Side-chain replacements in a nanobody against an FHA domain-containing protein

The target, an FHA domain-containing protein from Microbacteriaceae: MDANERFLLQFSTGDSYAVRGGGLLGRHPAADPGTTATHLIRVPDAGRSVSKTHLQFGIDDGEFWILDRHSGNGTVLWAPGESPVRCEPGRRYRAPRGSRVEVGEQFFLLD

The starting nanobody: QVQLQESGGGLVQAGGSLRLSCAASGNTSSINIDGWYRQAPGKEREFVAAIDKFGFTNYADSVKGRFTISRDNAKNTVYLQMNSLKPEDTAVYYCASINYKYWGQGTQVTVSS

Backbone model:
Amino acid sequence: MDANERFLLQFSTGDSYAVRGGGLLGRHPAADPGTTATHLIRVPDAGRSVSKTHLQFGIDDGEFWILDRHSGNGTVLWAPGESPVRCEPGRRYRAPRGSRVEVGEQFFLLD
Amino acid sequence: QVQLQESGGGLVQAGGSLRLSCAASGNTSSINIDGWYRQAPGKEREFVAAIDKFGFTNYADSVKGRFTISRDNAKNTVYLQMNSLKPEDTAVYYCASINYKYWGQGTQVTVSS
């Protein structure tokens, strides 16, 4: 596995984050106790449509995946050329580059 | 609850155009995603196009460049403009609200060679 594989998350807020491994995103994400360092991405959200810990993500064998952490408003995955999918909480979904991921009233583009 | 009704289907020659409409009624204040799907006889229902509340669109590769989805939020209506139609586009077309799992009754599109 290429541990240096990198993805860019370009948020509707105007912020961008490069990630090389797993992480969490939300309004106030917090890592689980005792885990190794992870990316923690704070999504500004005055309308409170984004849960505190909304989405978990990771990179397996060079492929980005997402997992909804039982968010209040849900997560929608828009993979290129495919039907959008409302993510089942707790289930991993592969997200190819070019995907758009909606988290409440915010979204990010995956590059 | 949301109710969806398709219109605009019919018979058209290859190379022609049709415009489908999907009117949504009921509690539409939280509708985020509307999409078009189609099903030919003996085949699985397949994705055609979708549009979200932000105006972003997604298309199946088989229709990209020929079909255009659009939305009139004031009328809660979604349109599918179908150009350069091919016999392979023959199917029953359904509109759907993916987040609510609502489906219309379908409208037949038949493209003759």

Numbering runs sequentially along each chain, with no antibody scheme. All structures and binding effects here are computed predictions, not experimental findings.

The site comprises the target's strand residues V76, W78, R100 and E102, the loop from A79 to R86, and E105. The binder initially covers W78 and P84 with I33 and A50, while its framework residues Y37 and F47 meet S83. CDR2 supplies most of the polar contacts. Each trial is made on the baseline, the best design so far.

What I33->F/F54->T produces is tighter predicted binding. In CDR1, F33 covers the same target residues as the isoleucine, V76, W78 and P84, and may fill that hydrophobic patch better. In CDR2, T54 gives up the packing on the target's E102, E105 and F107 and only grazes R100. The binder's K53 loses its salt bridge to E105, and F56 moves from F107 to W78. Neither replacement can be credited alone, and both enter the baseline.

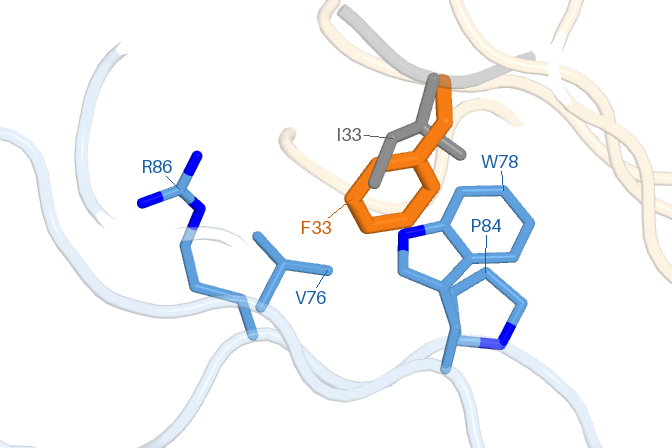
I33->F beside the target's V76, W78, P84 and R86, with the old side chain gray, the new one orange and target residues blue. Throughout, dashed lines are the polar contacts of just the one model drawn; the text goes by what most predictions agree on, which may be fewer bonds.

N32->Q/F56->Y is a probable wash. The longer Q32 gains a hydrogen bond to the target's R86, and Y56 lies against W78 and R100 as the phenylalanine did. The new bond brings no evident net benefit, so the baseline stands.

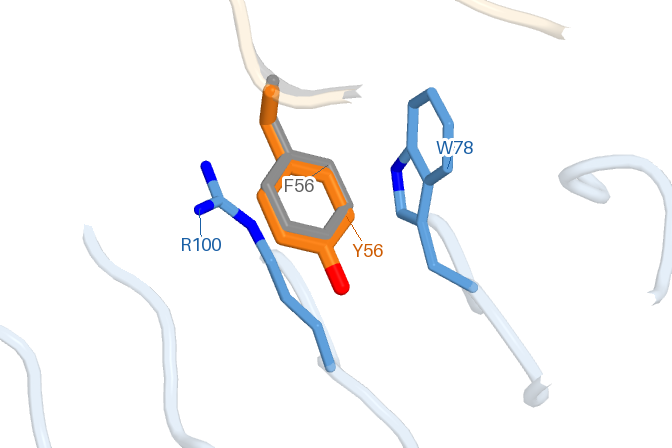
F56->Y with the target's W78 and R100.

Next to the baseline, the D52->E/Y59->F variant is predicted to bind worse. E52 still rests on the target's W78 but loses the salt bridge to R100 while staying near the like-charged E102, plausibly a poor trade. Position 59 skims the target's G81 with either ring. The pair is dropped.

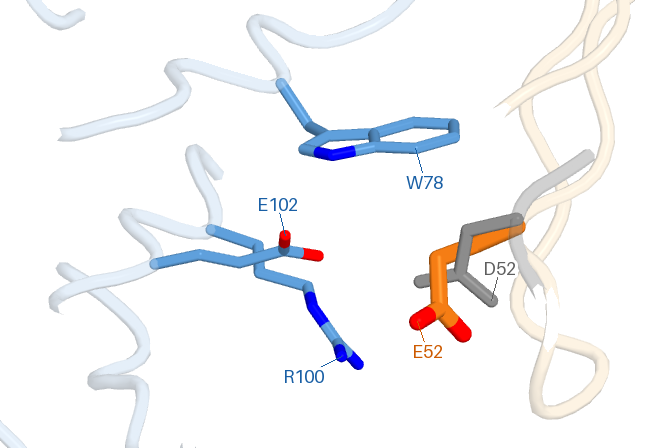
D52->E among the target's W78, R100 and E102.

With A50->I/N99->T, the binder is expected to bind far less tightly, and it has no reliable docked position. A50 sits against the target's W78 and P84, where a branched side chain may not fit. N99, in CDR3, only brushed the target's R86, though its share in the loss is unknown.

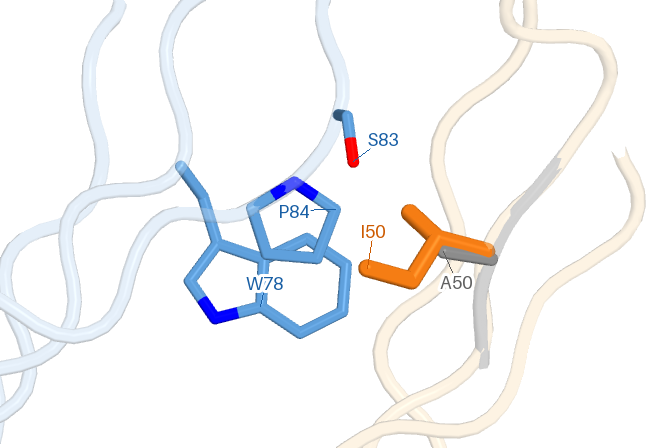
A50->I laid onto the earlier pose, with the target's W78, S83 and P84.

F33->W/N58->D is expected to weaken the complex greatly, leaving the pose uncertain. The binder's N58 packs on the target's W78 and hydrogen-bonds to the backbone of A79 and E82. Aspartate lacks the amide's donor group, and tryptophan may overfill the space at 33; either could be responsible.

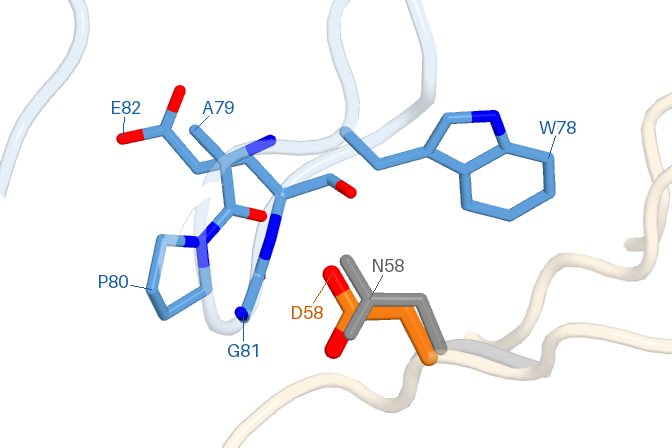
N58->D laid onto the earlier pose, with target residues W78 to E82.

N58->L/Y59->F yields much weaker predicted binding, without a dependable pose. Leucine is about the size of asparagine, but its side chain cannot hydrogen-bond to the target's loop. That seems a likelier cause than removing the hydroxyl from the peripheral Y59.

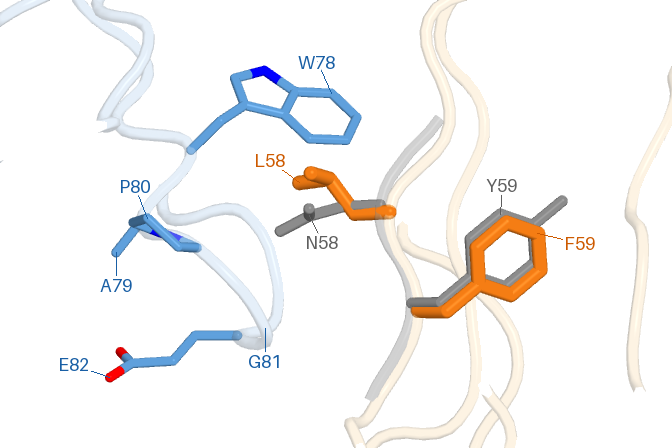
N58->L/Y59->F laid onto the earlier pose, with target residues W78 to E82.

F33->Y/F56->A is a probable severe impairment, and the binder finds no settled placement. Tyrosine brings a hydroxyl to the hydrophobic patch around the target's V76, while alanine removes the ring lying on W78 and R100. The two effects cannot be separated.

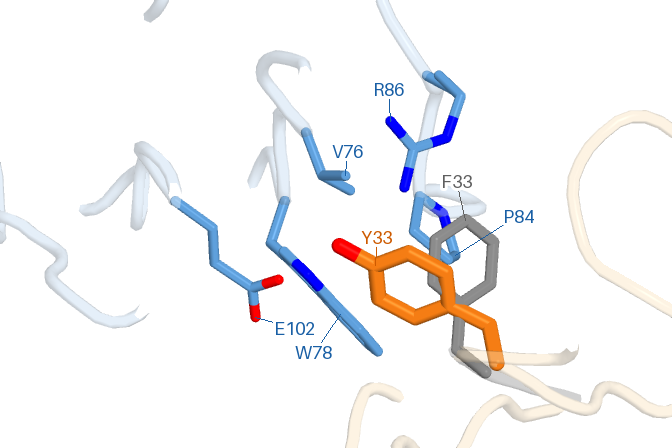
F33->Y laid onto the earlier pose, with the target's V76, W78, P84, R86 and E102.

Against the baseline, F33->Y/D52->W is modelled as binding far worse, with no trustworthy pose. Besides the hydroxyl at 33, it puts a bulky indole where a small acid fitted against the target's W78 and paired with R100. Crowding is a reasonable guess.

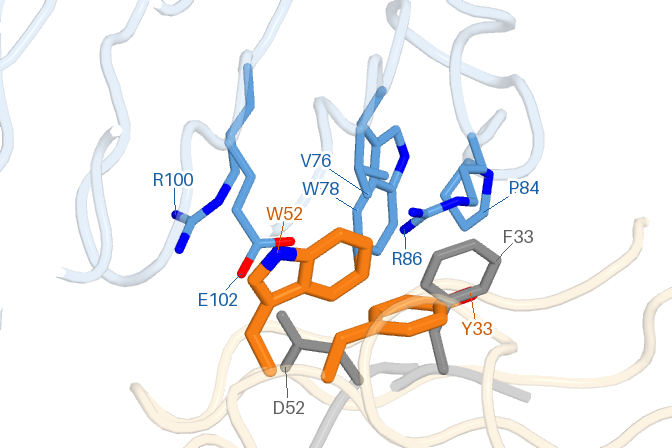
D52->W and F33->Y with the target's V76, W78, P84, R86, R100 and E102.

With I51->P alone, the binder is expected to bind much less tightly, and its placement becomes unreliable. I51 hardly meets the target's W78, so lost contact explains little. Proline may instead distort the backbone between the binder's A50 and D52, both of which rest on that tryptophan.

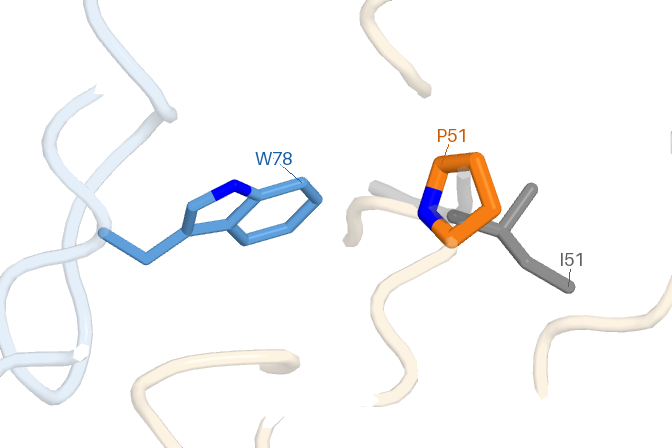
I51->P laid onto the earlier pose, beside the target's W78.

T54->R/I98->E is expected to strengthen the complex. R54 forms a salt bridge with the target's E102 and a hydrogen bond to the backbone of E105, despite lying near the positive R100. In CDR3, where I98 had no lasting contact, E98 packs on the target's R86 and forms a salt bridge with it, and the binder's N99 gains a hydrogen bond to the R86 backbone. Charge pairing on both flanks of the hydrophobic patch apparently outweighs the loss of the bridge from binder D52 to R100. Both replacements join the baseline.

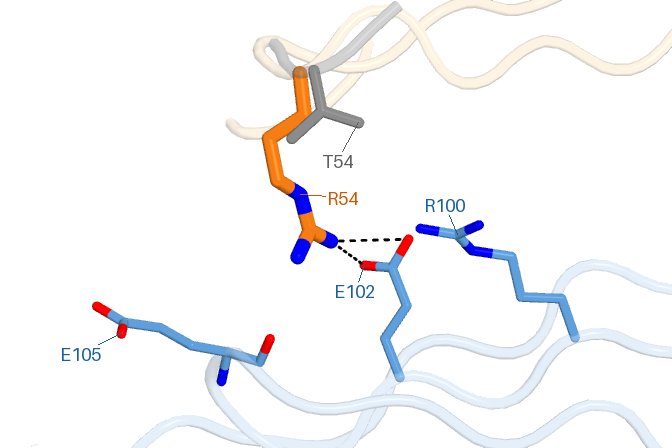
T54->R with the target's R100, E102 and E105.

What I51->L/E98->L produces is far weaker predicted binding. L98 loses the packing and the salt bridge on the target's R86, and the return of the bridge from binder D52 to R100 does not compensate. L51 remains marginal to the target's W78, but could contribute through the binder's own packing.

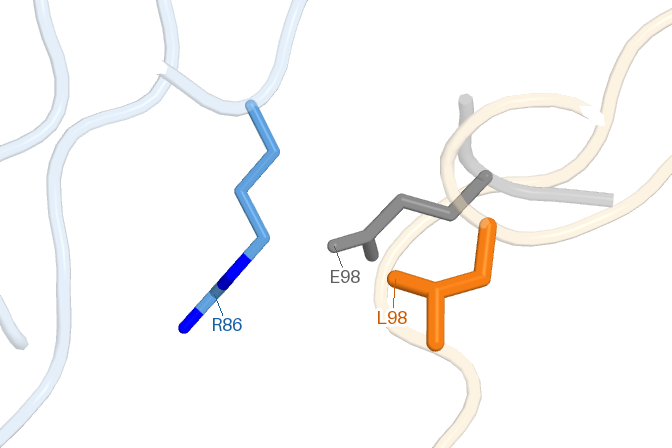
E98->L beside the target's R86.

N99->Q/Y100->S probably leaves binding about where it is. Q99 keeps the hydrogen bond to the backbone of the target's R86, though not the packing, and binder S100 loses the tyrosine's hydrogen bond to the target's S83. Those lost contacts seem dispensable, but the baseline is retained.

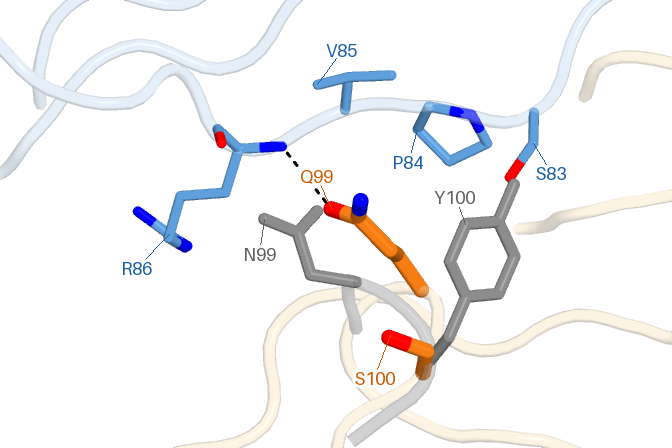
N99->Q/Y100->S along target residues S83 to R86.

Compared with the baseline, the D52->M variant is predicted to bind far worse and has no secure pose. D52 now lacks its salt bridge and lies near the target's acidic E102, so removing its charge might look attractive. The result suggests that a short polar side chain matters here, for the fit against W78 or for the shape of CDR2.

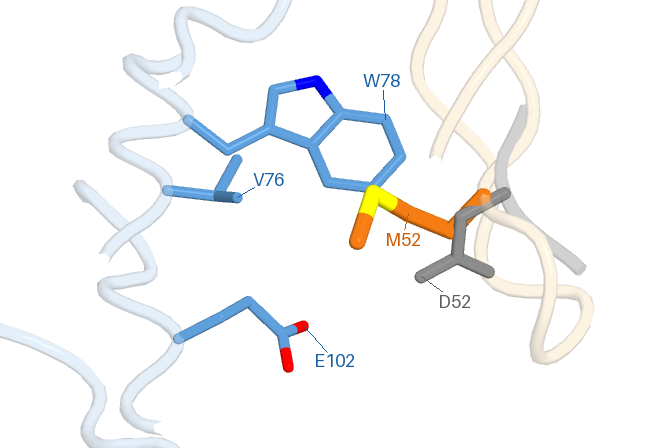
D52->M with the target's V76, W78 and E102.

With E98->D, the binder is expected to bind less tightly. The charge is the same, but the shorter acid no longer holds the target's R86. The binder's F33 also comes off V76, W78 and P84, while its Y100 gains a hydrogen bond to the P84 backbone. Glutamate's reach appears to help seat the wider interface.

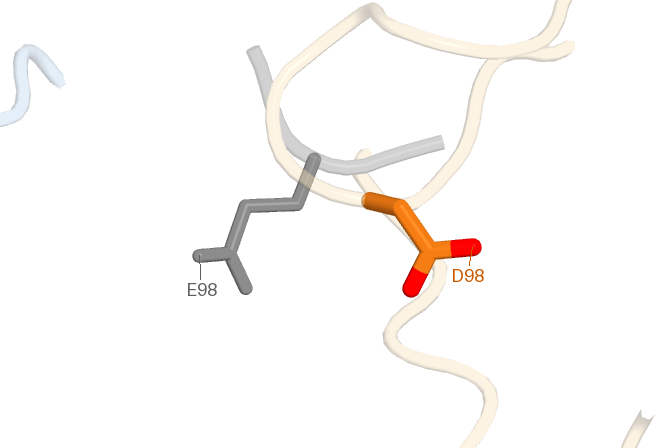
E98->D with the old binder laid onto the new pose and no target residue near enough to draw.

N58->K/N99->Y is expected to weaken the complex severely, with no convincing pose. Both asparagines bond to target backbone, N58 at A79 and E82 and N99 at R86. The larger side chains may disrupt either attachment.

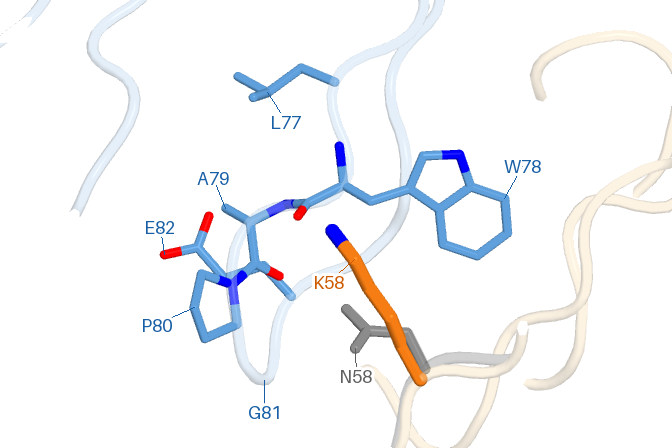
N58->K laid onto the earlier pose, with target residues L77 to E82.

F33->L/F56->Y gives much weaker predicted binding. F33 by now covers the target's V76, W78, P84 and V85, whereas leucine misses both valines. Y56 keeps its contacts and appeared in an earlier neutral pair, which points to the smaller side chain at 33 as the likely cause.

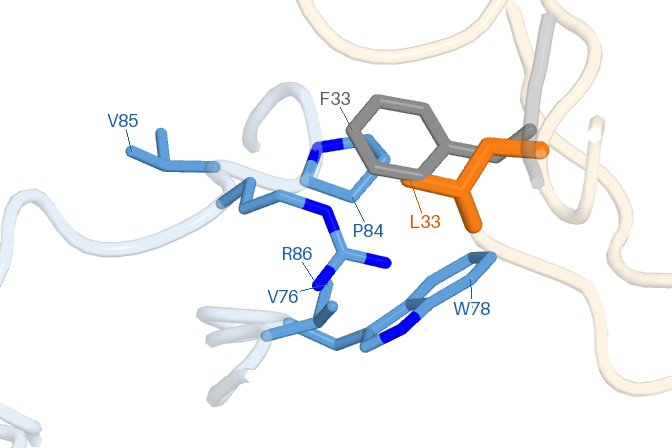
F33->L with the target's V76, W78, P84, V85 and R86.

N58->R/N99->G is a probable large impairment. R58 still packs on the target's W78, but bonds to the backbone of target W78 and G98 instead of A79 and E82. G99 lets go of R86, and binder Y100 loses its bond to S83. The binder's F33 gains R86 and its D52 regains R100, evidently too little to offset the loosened hold on the loop.

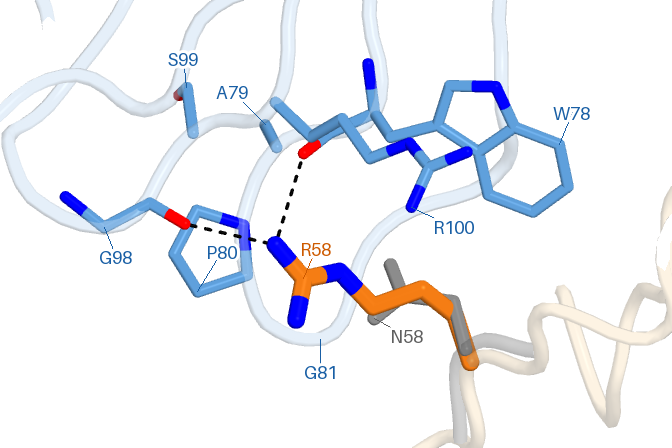
N58->R with target residues W78 to G81 and G98 to R100.

Next to the baseline, the I31->Y variant is predicted to bind better. Neither side chain at this CDR1 position makes steady contact with the target, so the contacts do not explain the gain, although an effect on loop shape is possible. Y31 is carried forward.

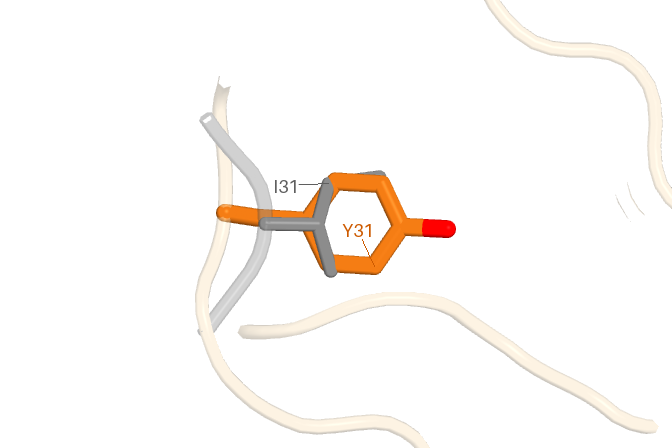
I31->Y, with no target residue near enough to draw.

With I51->L/Y59->W, the binder is expected to bind far less tightly. The two positions still only graze the target's W78 and G81, respectively, yet binder F33 loses V76, W78 and P84, while R54 picks up F107. The replacements may shift the binder indirectly, and they are not kept.

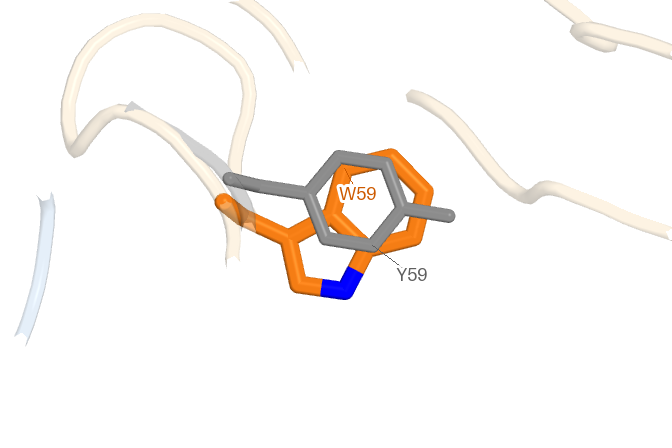
Y59->W, with no target residue near enough to draw.

The best design carries I31->Y/I33->F/F54->R/I98->E. It is predicted to bind far better than the start, with a confidently modelled interface.

Its sequence: QVQLQESGGGLVQAGGSLRLSCAASGNTSSYNFDGWYRQAPGKEREFVAAIDKRGFTNYADSVKGRFTISRDNAKNTVYLQMNSLKPEDTAVYYCASENYKYWGQGTQVTVSS

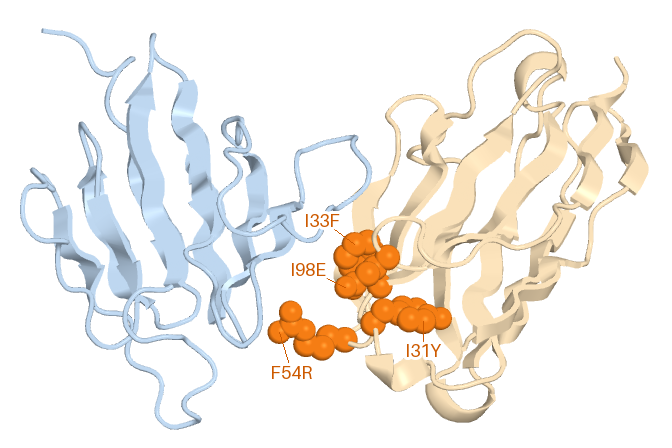
The final complex, with the target pale blue, the binder pale orange and side chains that differ from the start as orange spheres.

The predictions favor a binder that closely covers the target's W78 and P84, using phenylalanine at 33, a small alanine at 50, a short aspartate at 52 and an aromatic ring at 56. Asparagine at 58 suits the backbone of the target's loop, which the untested framework residues Y37 and F47 also hold. On the flanks, they favor arginine at 54 facing the target's E102, and glutamate at 98 reaching R86, with asparagine or glutamine at 99 beside it. Tyrosine at 31 helps for reasons unknown, while binder positions 32 and 100 appear tolerant.

The predictions argue against proline at 51, a longer side chain at 52 and a shorter acid at 98. Every variant that replaces F33, A50 or N58, or puts leucine at 51, is also predicted to bind far worse, though that evidence comes only from paired replacements.